An exposed patch of beta strands poses an awkward chemical problem: greasy side chains, backbone groups and charges of both signs lie close together, and a binder must make up for the water it displaces from each. The target here is an Agenet domain-containing protein from Myrtoideae, and the binder is a helical miniprotein of 69 residues. Nothing has been measured at the bench, so all structures and effects on binding are a model's predictions.

Target sequence: MRFLPGQEVEIASKEEGLIGSYYVATIVKYIQNEFYLVQYKELLREDESGPLTEVIRGEDIRPTPPAKSLPTAAGFAMLDRVDALYNDGWWTGRITGKEGSTYIVHFENSGERLAFLDSDLRMHLEWINSNWIATTRRRTLLPQKQNID

Starting binder: SPRMSEAEKQALREMLQEKLDAAGDDSSRQQEVLLEALARFPDNPDADEIVPEVLEQFRERRRNAAQRQ

Computed backbone of the complex, before any changes:
């Protein structure tokens, strides 16, 4: 699949300590051999002279997640995998609590637990072979009594 | 965009190899190297081929070195 110039996308960070995050960017152009030039929406150059631009391999690029990832009136359940909007990036974690109108999200990579409004959350979806795949917490983790594959 | 001669292509590869090796694991420095080359040869099909080629070779060498340790 090829992304087109001007298309809004998300970039999976490869930086140590930032793994599990996605940052919104726009495709500037296709270069060659599955590489793209992208410009980030929120991230700036180190000298803050303008938006950060990078050469990124296509495997680290995904489309904008579909509307089904957005919160619903039913809200989020315990242990749902979610992405939380934090420091201009979407960070993957799990719901571990609810306090008033906010959800507590636990981030495995940092060990942090932070509070978020539902408007700063979305269901985590994975982009695999050009398909959006929802994680189900029961399918591969259900025990024990029958052979569940 | 004018096509590059084989000598010019090889000079670009060697320059990129040298600068990427000097950048090491510094991702920001690696990106500066790539962006400088693309800016020097804007919309150039030869540079568009060489830049990702050298980057992938650089990354493969580093993966192979780490795997052997």
């Amino acid at each position: 699949m090829r992304f087109l110039p001007g298309q809004e996308v998300e970039i999976a960070s490869k930086e140590e300590g930032l793994i599990g995050s996605y940052y919104v960017a726009t495709i500037v152009k296709y270069i060659q051999n599955e590489f793209y030039l992208v410009q980030y929406k929120e991230l700036l150059r180190e000298d803050e002279s303008g938006p950060l631009t990078e050469v990124i391999r296509g495997e680290d690029i995904r489309p904008t997640p579909p509307a089904k990832s957005l919160p619903t009136a039913a809200g989020f359940a315990m242990l749902d995998r979610v992405d939380a909007l934090y420091n201009d990036g979407w960070w993957t974690g799990r719901i571990t609590g609810k306090e008033g109108s906010t959800y507590i999200v636990h981030f495995e990579n940092s060990g942090e637990r932070l509070a978020f409004l539902d408007s700063d959350l979305r269901m985590h979806l994975e982009w695999i072979n050009s398909n959006w795949i929802a994680t189900t917490r029961r399918r591969t983790l259900l025990p024990q009594k029958q052979n569940i594959d | 965009s004018p096509r590059m001669s084989e000598a010019e292509k090889q000079a670009l590869r060697e320059m990129l190899q040298e600068k990427l090796d000097a950048a090491g694991d510094d991702s920001s420095r690696q990106q500066e190297v790539l962006l400088e080359a693309l800016a020097r040869f804007p919309d150039n099909p030869d540079a568009d081929e060489i830049v990702p080629e050298v980057l992938e070779q650089f990354r493969e060498r580093r993966r192979n070195a780490a795997q052997r340790q």

At the outset, the binder's second helix lies against the target's Thr53, Glu54 and Val55, while its third covers the target's Ile31, Gln32 and Phe35. Each step makes one or more swaps in the running best, which begins as this design.

Problem: Rate E56F as a modification to the binder's predicted binding.

Solution: Beneficial, most likely. The binder's Glu56, in the third helix, rests on the target's Phe35 and forms a salt bridge with its Arg57. Phe56 packs against both. An aromatic ring suits a neighbouring ring and an arginine's flat face, which may outweigh losing this bridge and, elsewhere, those to the target's Lys29. E56F is carried forward.

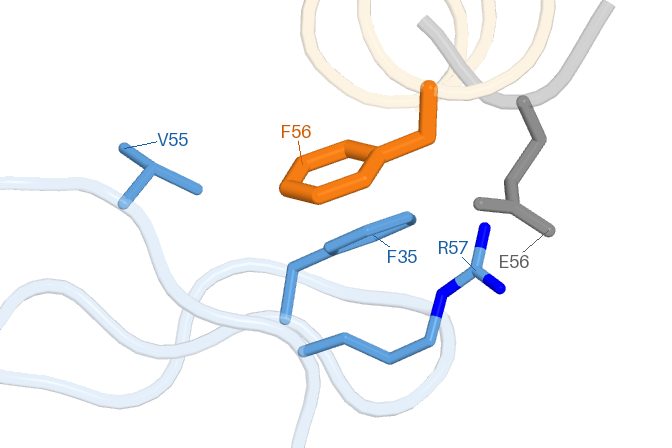
E56F beside the target's Phe35, Val55 and Arg57, with the old side chain gray, the new one orange and target residues blue. Only one of the repeated predictions is pictured each time, with dashes for its possible hydrogen bonds; only those that persist from model to model count as bonds in the text.

Problem: In what direction, if any, would R59L move predicted binding to the target?

Solution: Downward. Neither arginine nor leucine at this third-helix position holds a steady contact with the target. The binder's Asp48 and Pro52 even gain contacts, so the interface does not explain the decline. Arg59 stays.

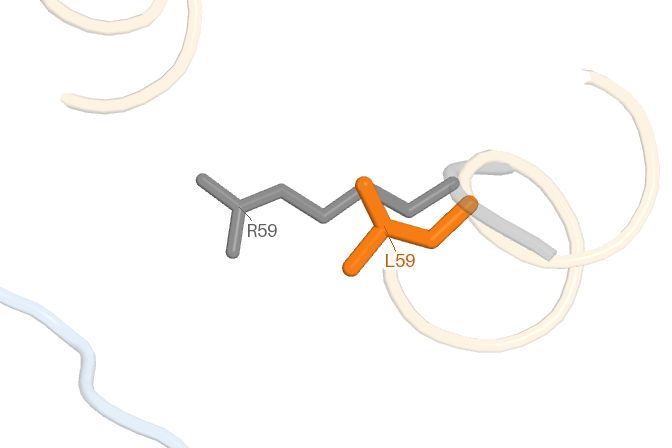
R59L with the two designs superposed and no target residue near enough to draw.

Problem: Would the R29L variant be expected to outcompete the running best for the target?

Solution: Plausibly not; they look evenly matched. The binder's position 29, in the second helix, has no lasting contact before or after, so trading charge for grease presumably matters little there. The swap is not kept.

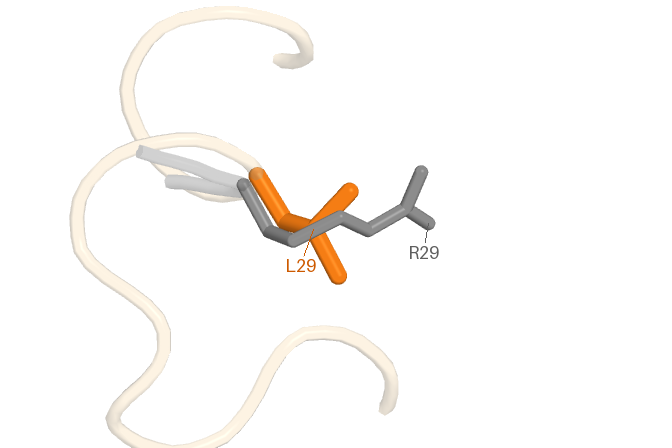
R29L, with no target residue close enough to show.

Problem: Would D43A, D48S and E49V together be a move backward for this binder?

Solution: Yes, predicted binding worsens greatly, and the variant has no reliable placement on the target. Beforehand, the binder's loop residue Asp43 grazes the target's Lys29. In the third helix, Asp48 packs on the target's Ile31, and Glu49 brushes its Gln32 and Asn33. Removing three acids near a lysine may be costly, but no single swap can be blamed. All are dropped.

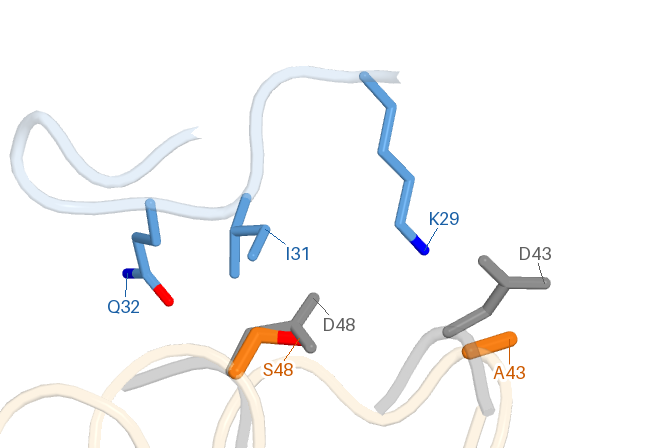
D48S and D43A in superposed designs, near the target's Lys29, Ile31 and Gln32.

Problem: Briefly: Q31L and predicted binding?

Solution: Impairs it severely. The binder's Gln31, in the second helix, lies against the target's Glu54 and hydrogen-bonds to the backbone of its Val55. Leucine has no polar group to make that bond, which may be why the model can no longer settle on a bound arrangement. Gln31 stays.

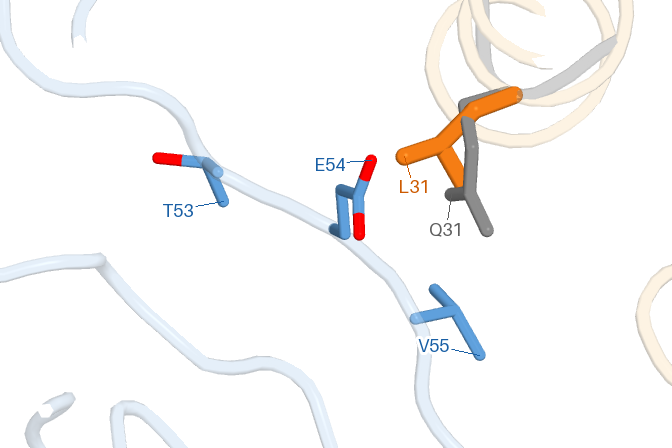
Q31L in superposed designs, beside the target's Thr53, Glu54 and Val55.

Problem: Predict the consequence of L34F, L38F and D48E for target engagement.

Solution: Probably much weaker engagement, with no trustworthy docked position. In the binder's second helix, Leu34 packs on the target's Val55, and Leu38 skims its Ile31 and Val55; the binder's Asp48 also sits on that Ile31. All three replacements are larger, so crowding is plausible, though their effects cannot be separated. None is kept.

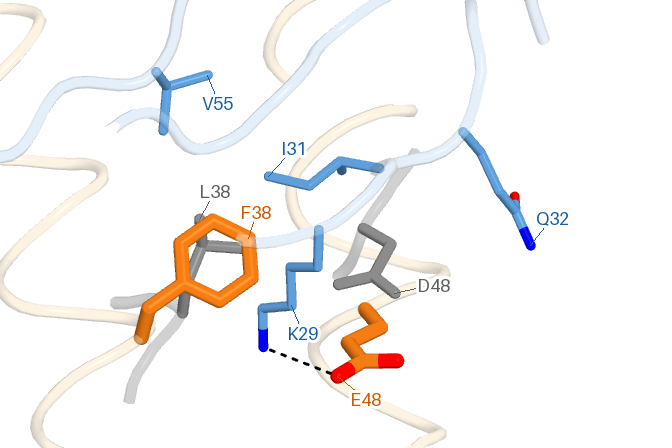
D48E and L38F near the target's Lys29, Ile31, Gln32 and Val55.

Problem: How does P45T rate as a modification to predicted binding?

Solution: Very harmful, most likely. The binder's Pro45 only grazes the target's Gln32, too little to explain why the variant's placement becomes uncertain. Proline's rigid ring may help set the start of the third helix, and it stays.

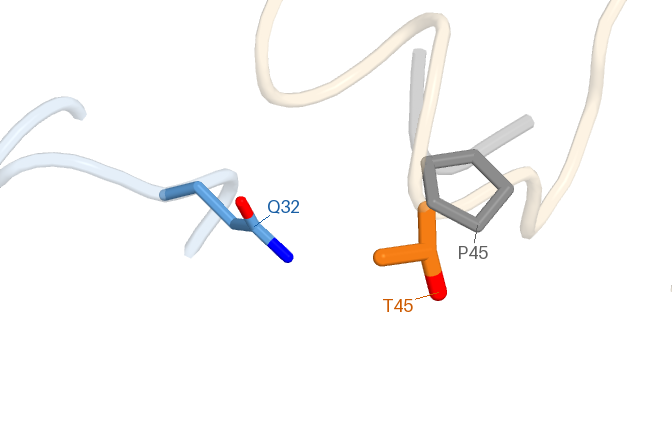
P45T beside the target's Gln32.

Problem: Which way, if any, would L38G move predicted binding?

Solution: Sharply downward, leaving no dependable model of the complex. The binder's Leu38 has only glancing contact with the target's Ile31 and Val55. Glycine removes the side chain and tends to loosen helices, so the damage may lie in the binder's own structure. Leu38 stays.

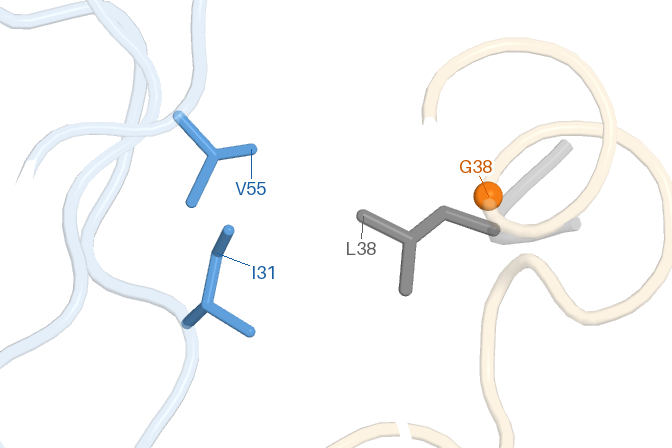
L38G in superposed designs, near the target's Ile31 and Val55.

Problem: Would the D48Y variant be expected to outcompete the running best?

Solution: No, plausibly it would lose by a wide margin. The binder's Asp48 nestles against the target's Ile31, near its Lys29, while the tyrosine variant cannot be docked with confidence. A bulky, neutral ring may be a poor fit for a spot that accommodates a short acid. The swap is dropped.

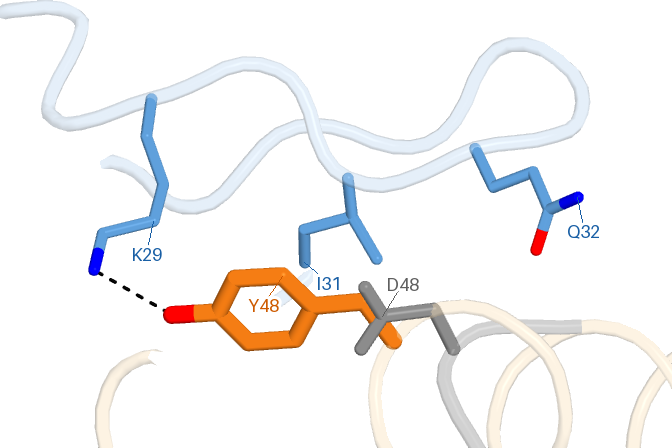
D48Y among the target's Lys29, Ile31 and Gln32.

Problem: Would S28R, P52A and E53D together set this binder back?

Solution: No, the model sees a move forward. In the second helix, Ser28 scarcely reaches the target's Glu46, whereas the long, positive Arg28 packs against it and forms a salt bridge. In the third, Pro52 lies on the target's Phe35, but Ala52 lies on its Gln32 and Asn33. The faint contact of the binder's residue 53 shifts from that Phe35 to that Asn33.

Elsewhere, the binder's Asp48 regains its bridge to the target's Lys29, and its Glu49 and Leu55 settle on the target's Gln32 and Phe35, respectively. The binder's Ser27 loses a hydrogen bond to the target's Glu15. This step cannot divide the credit, and all three swaps are carried forward.

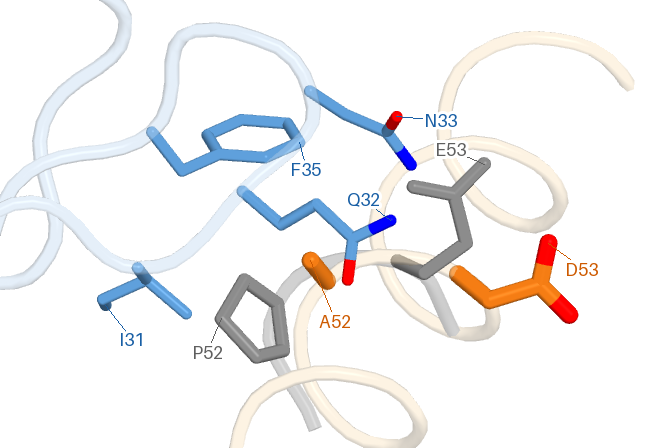
P52A and E53D in superposed designs, by the target's Ile31, Gln32, Asn33 and Phe35.

Problem: Briefly: R28S and computed binding?

Solution: Impairs it greatly, and the binder's position on the target becomes doubtful. Serine is too short and lacks the charge to replace the arginine's packing and salt bridge with the target's Glu46. This lone reversal suggests that the running best depends on Arg28, which stays.

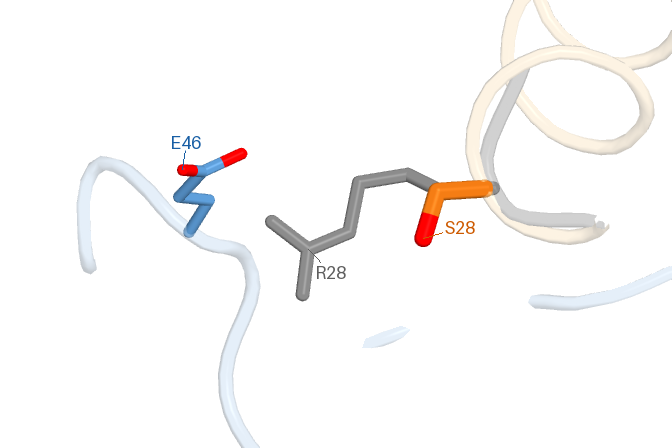
R28S in superposed designs, beside the target's Glu46.

Problem: Predict what D43E does to target engagement.

Solution: Probably no real change. Either acid in this binder loop makes only fleeting contact with the target's Lys29. The charge is preserved and the extra length seems to buy nothing, so Asp43 remains.

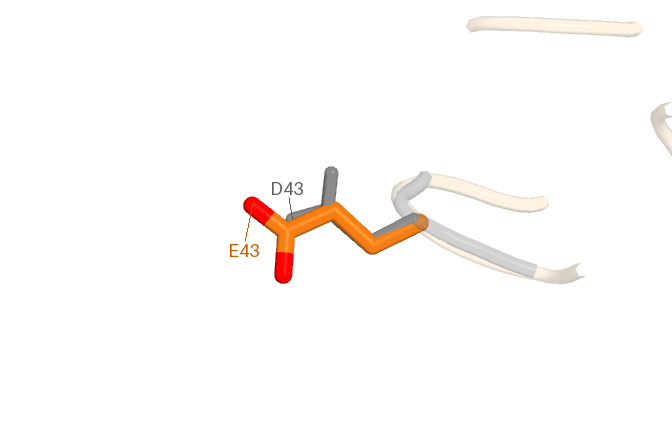
D43E, with no target residue within drawing range.

Problem: Rate L34A for its effect on predicted binding.

Solution: Very harmful, most likely. The binder's Leu34 makes a hydrophobic contact with the target's Val55, and with alanine no convincing bound arrangement emerges. A methyl group is probably too small to fill the space. Leu34 stays.

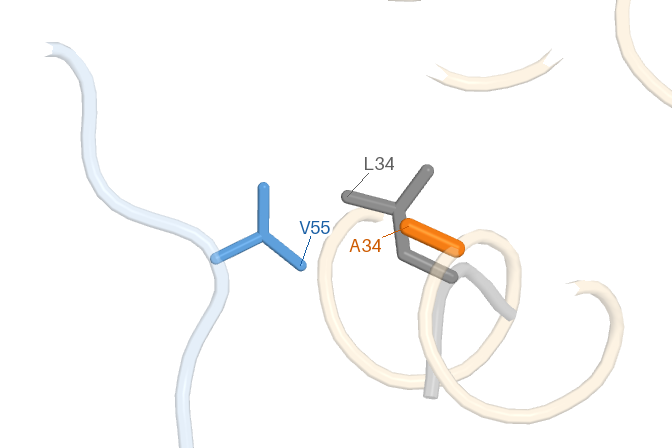
L34A beside the target's Val55.

Problem: In what direction, if any, would R59L move predicted binding in the present running best?

Solution: Upward. The binder's Arg59 now lies on the target's Phe35 and Arg57, bringing positive charges together. Leucine keeps the contact with the ring and removes the likely repulsion. This swap fared worse when the position had no steady contact, so its value appears to depend on the surrounding interface. R59L is carried forward.

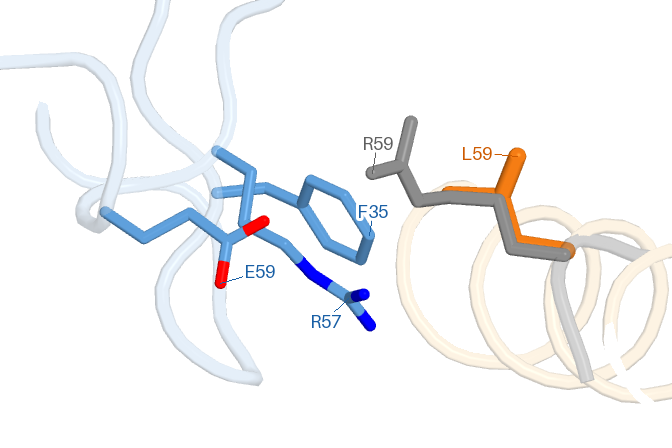
R59L near the target's Phe35, Arg57 and Glu59.

Problem: Would the D48E variant be expected to beat the running best to the target?

Solution: No, plausibly it would lose. Both acids bridge to the target's Lys29 and pack on its Ile31, and the variant adds a bridge from the binder's Asp43 to that lysine. The contacts therefore do not account for the loss, though the shorter side chain may fit more snugly. Asp48 stays.

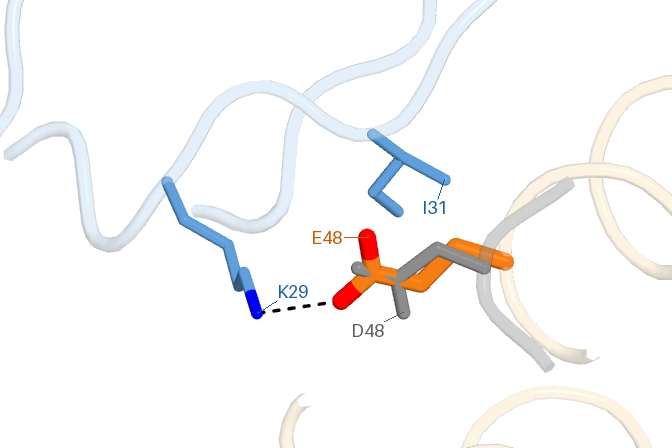
D48E beside the target's Lys29 and Ile31.

Problem: Would Q31H be a move backward for this binder?

Solution: Yes, computed binding worsens greatly, and the docking becomes unreliable. Histidine can form hydrogen bonds, but its stiff ring may not reproduce glutamine's reach past the target's Glu54 to the backbone of its Val55. Taken with the leucine result, this suggests that both polarity and shape matter. Gln31 stays.

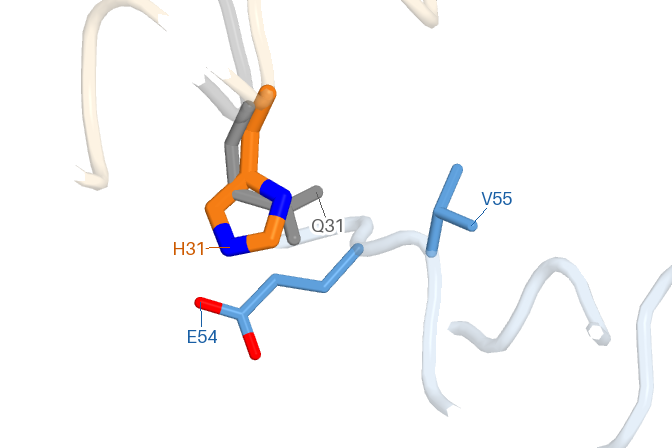
Q31H beside the target's Glu54 and Val55.

Problem: Briefly: L34Y and modelled binding?

Solution: Impairs it severely. Tyrosine still packs on the target's Val55, as leucine does, and the binder's Glu60 and Arg63 gain salt bridges to the target's Arg57 and Glu59, respectively. These contacts leave the drop unexplained. Since both smaller and larger replacements fare badly, leucine's size may be what fits, and it is retained.

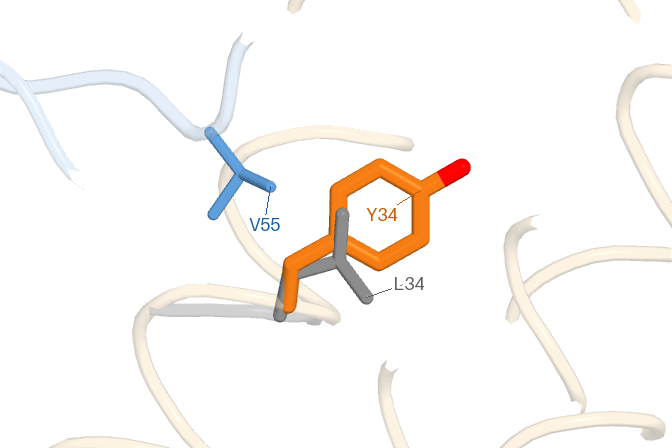
L34Y against the target's Val55.

Problem: Predict the consequence of S27H for target engagement.

Solution: Probably stronger engagement. The binder's Ser27, in the second helix, has no steady partner by now. His27 packs against the target's Lys14, Glu15 and Glu54, and hydrogen-bonds to that Glu54. A larger, polar ring plausibly suits this charged rim by adding contact surface while still offering a hydrogen bond. S27H is carried forward.

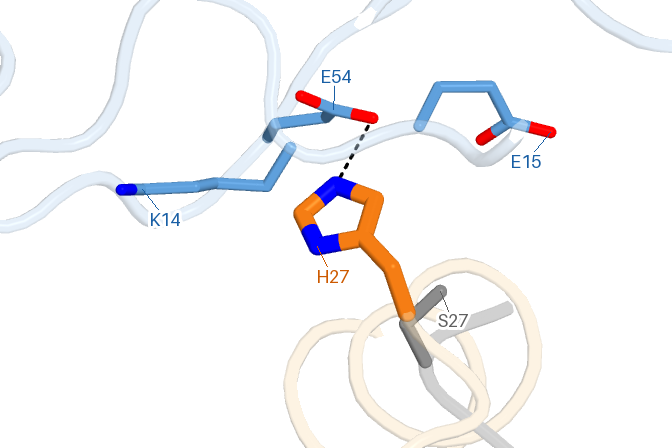
S27H among the target's Lys14, Glu15 and Glu54.

Problem: Rate Q17R as a modification to the binder's predicted binding.

Solution: Neutral, most likely. Position 17 is in the binder's first helix, where neither glutamine nor arginine keeps contact with the target. The added charge has no evident partner there, and the swap is not kept.

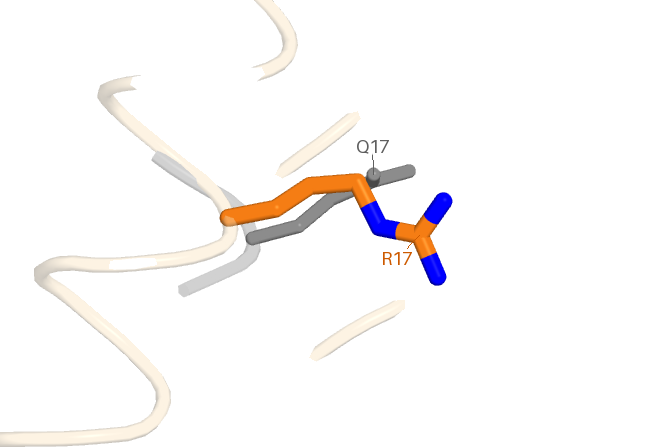
Q17R, with no target residue near enough to appear.

The best design overall carries S27H, S28R, P52A, E53D, E56F and R59L. It is predicted to bind far better than the starting design, with a confidently modelled interface.

Final binder: SPRMSEAEKQALREMLQEKLDAAGDDHRRQQEVLLEALARFPDNPDADEIVADVLFQFLERRRNAAQRQ

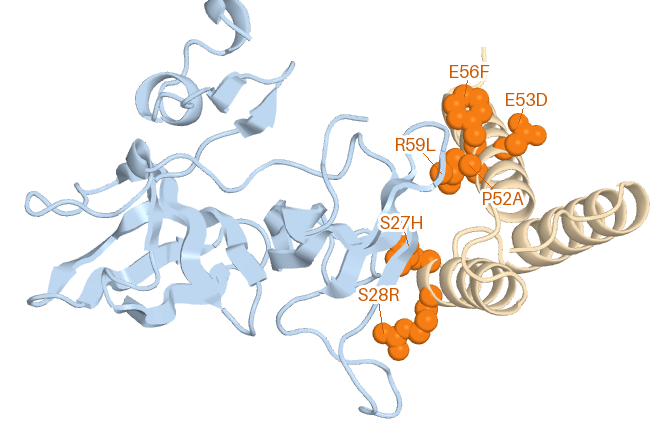
The whole final complex, with the target pale blue, the binder pale orange and side chains that differ from the start as orange spheres.

The predictions favor a binder that covers this target's greasy residues and matches its polar rim. On the binder's second helix, that means a polar ring at 27 for the target's Lys14, Glu15 and Glu54, and arginine at 28 for its Glu46 and Glu15. Glutamine at 31 serves the backbone of the target's Val55, and leucine at 34 covers that residue's side chain.

On the third helix, the predictions favor a short acid at 48 against the target's Lys29 and Ile31. Around the target's Phe35 they favor hydrophobic side chains: Leu55, Leu59 in the final setting, and the aromatic Phe56, which also lies on the target's Arg57. The binder's Ala52 fits against the target's Gln32 and Asn33, though it is never tested alone.

The predictions disfavor shrinking the binder's Arg28, replacing its Gln31, resizing its Leu34, enlarging its Asp48, or leaving a positive charge at 59 when it faces the target's Arg57. They also favor preserving the binder's Leu38 and Pro45, light though their contacts are. Extra salt bridges alone do not ensure better predicted binding.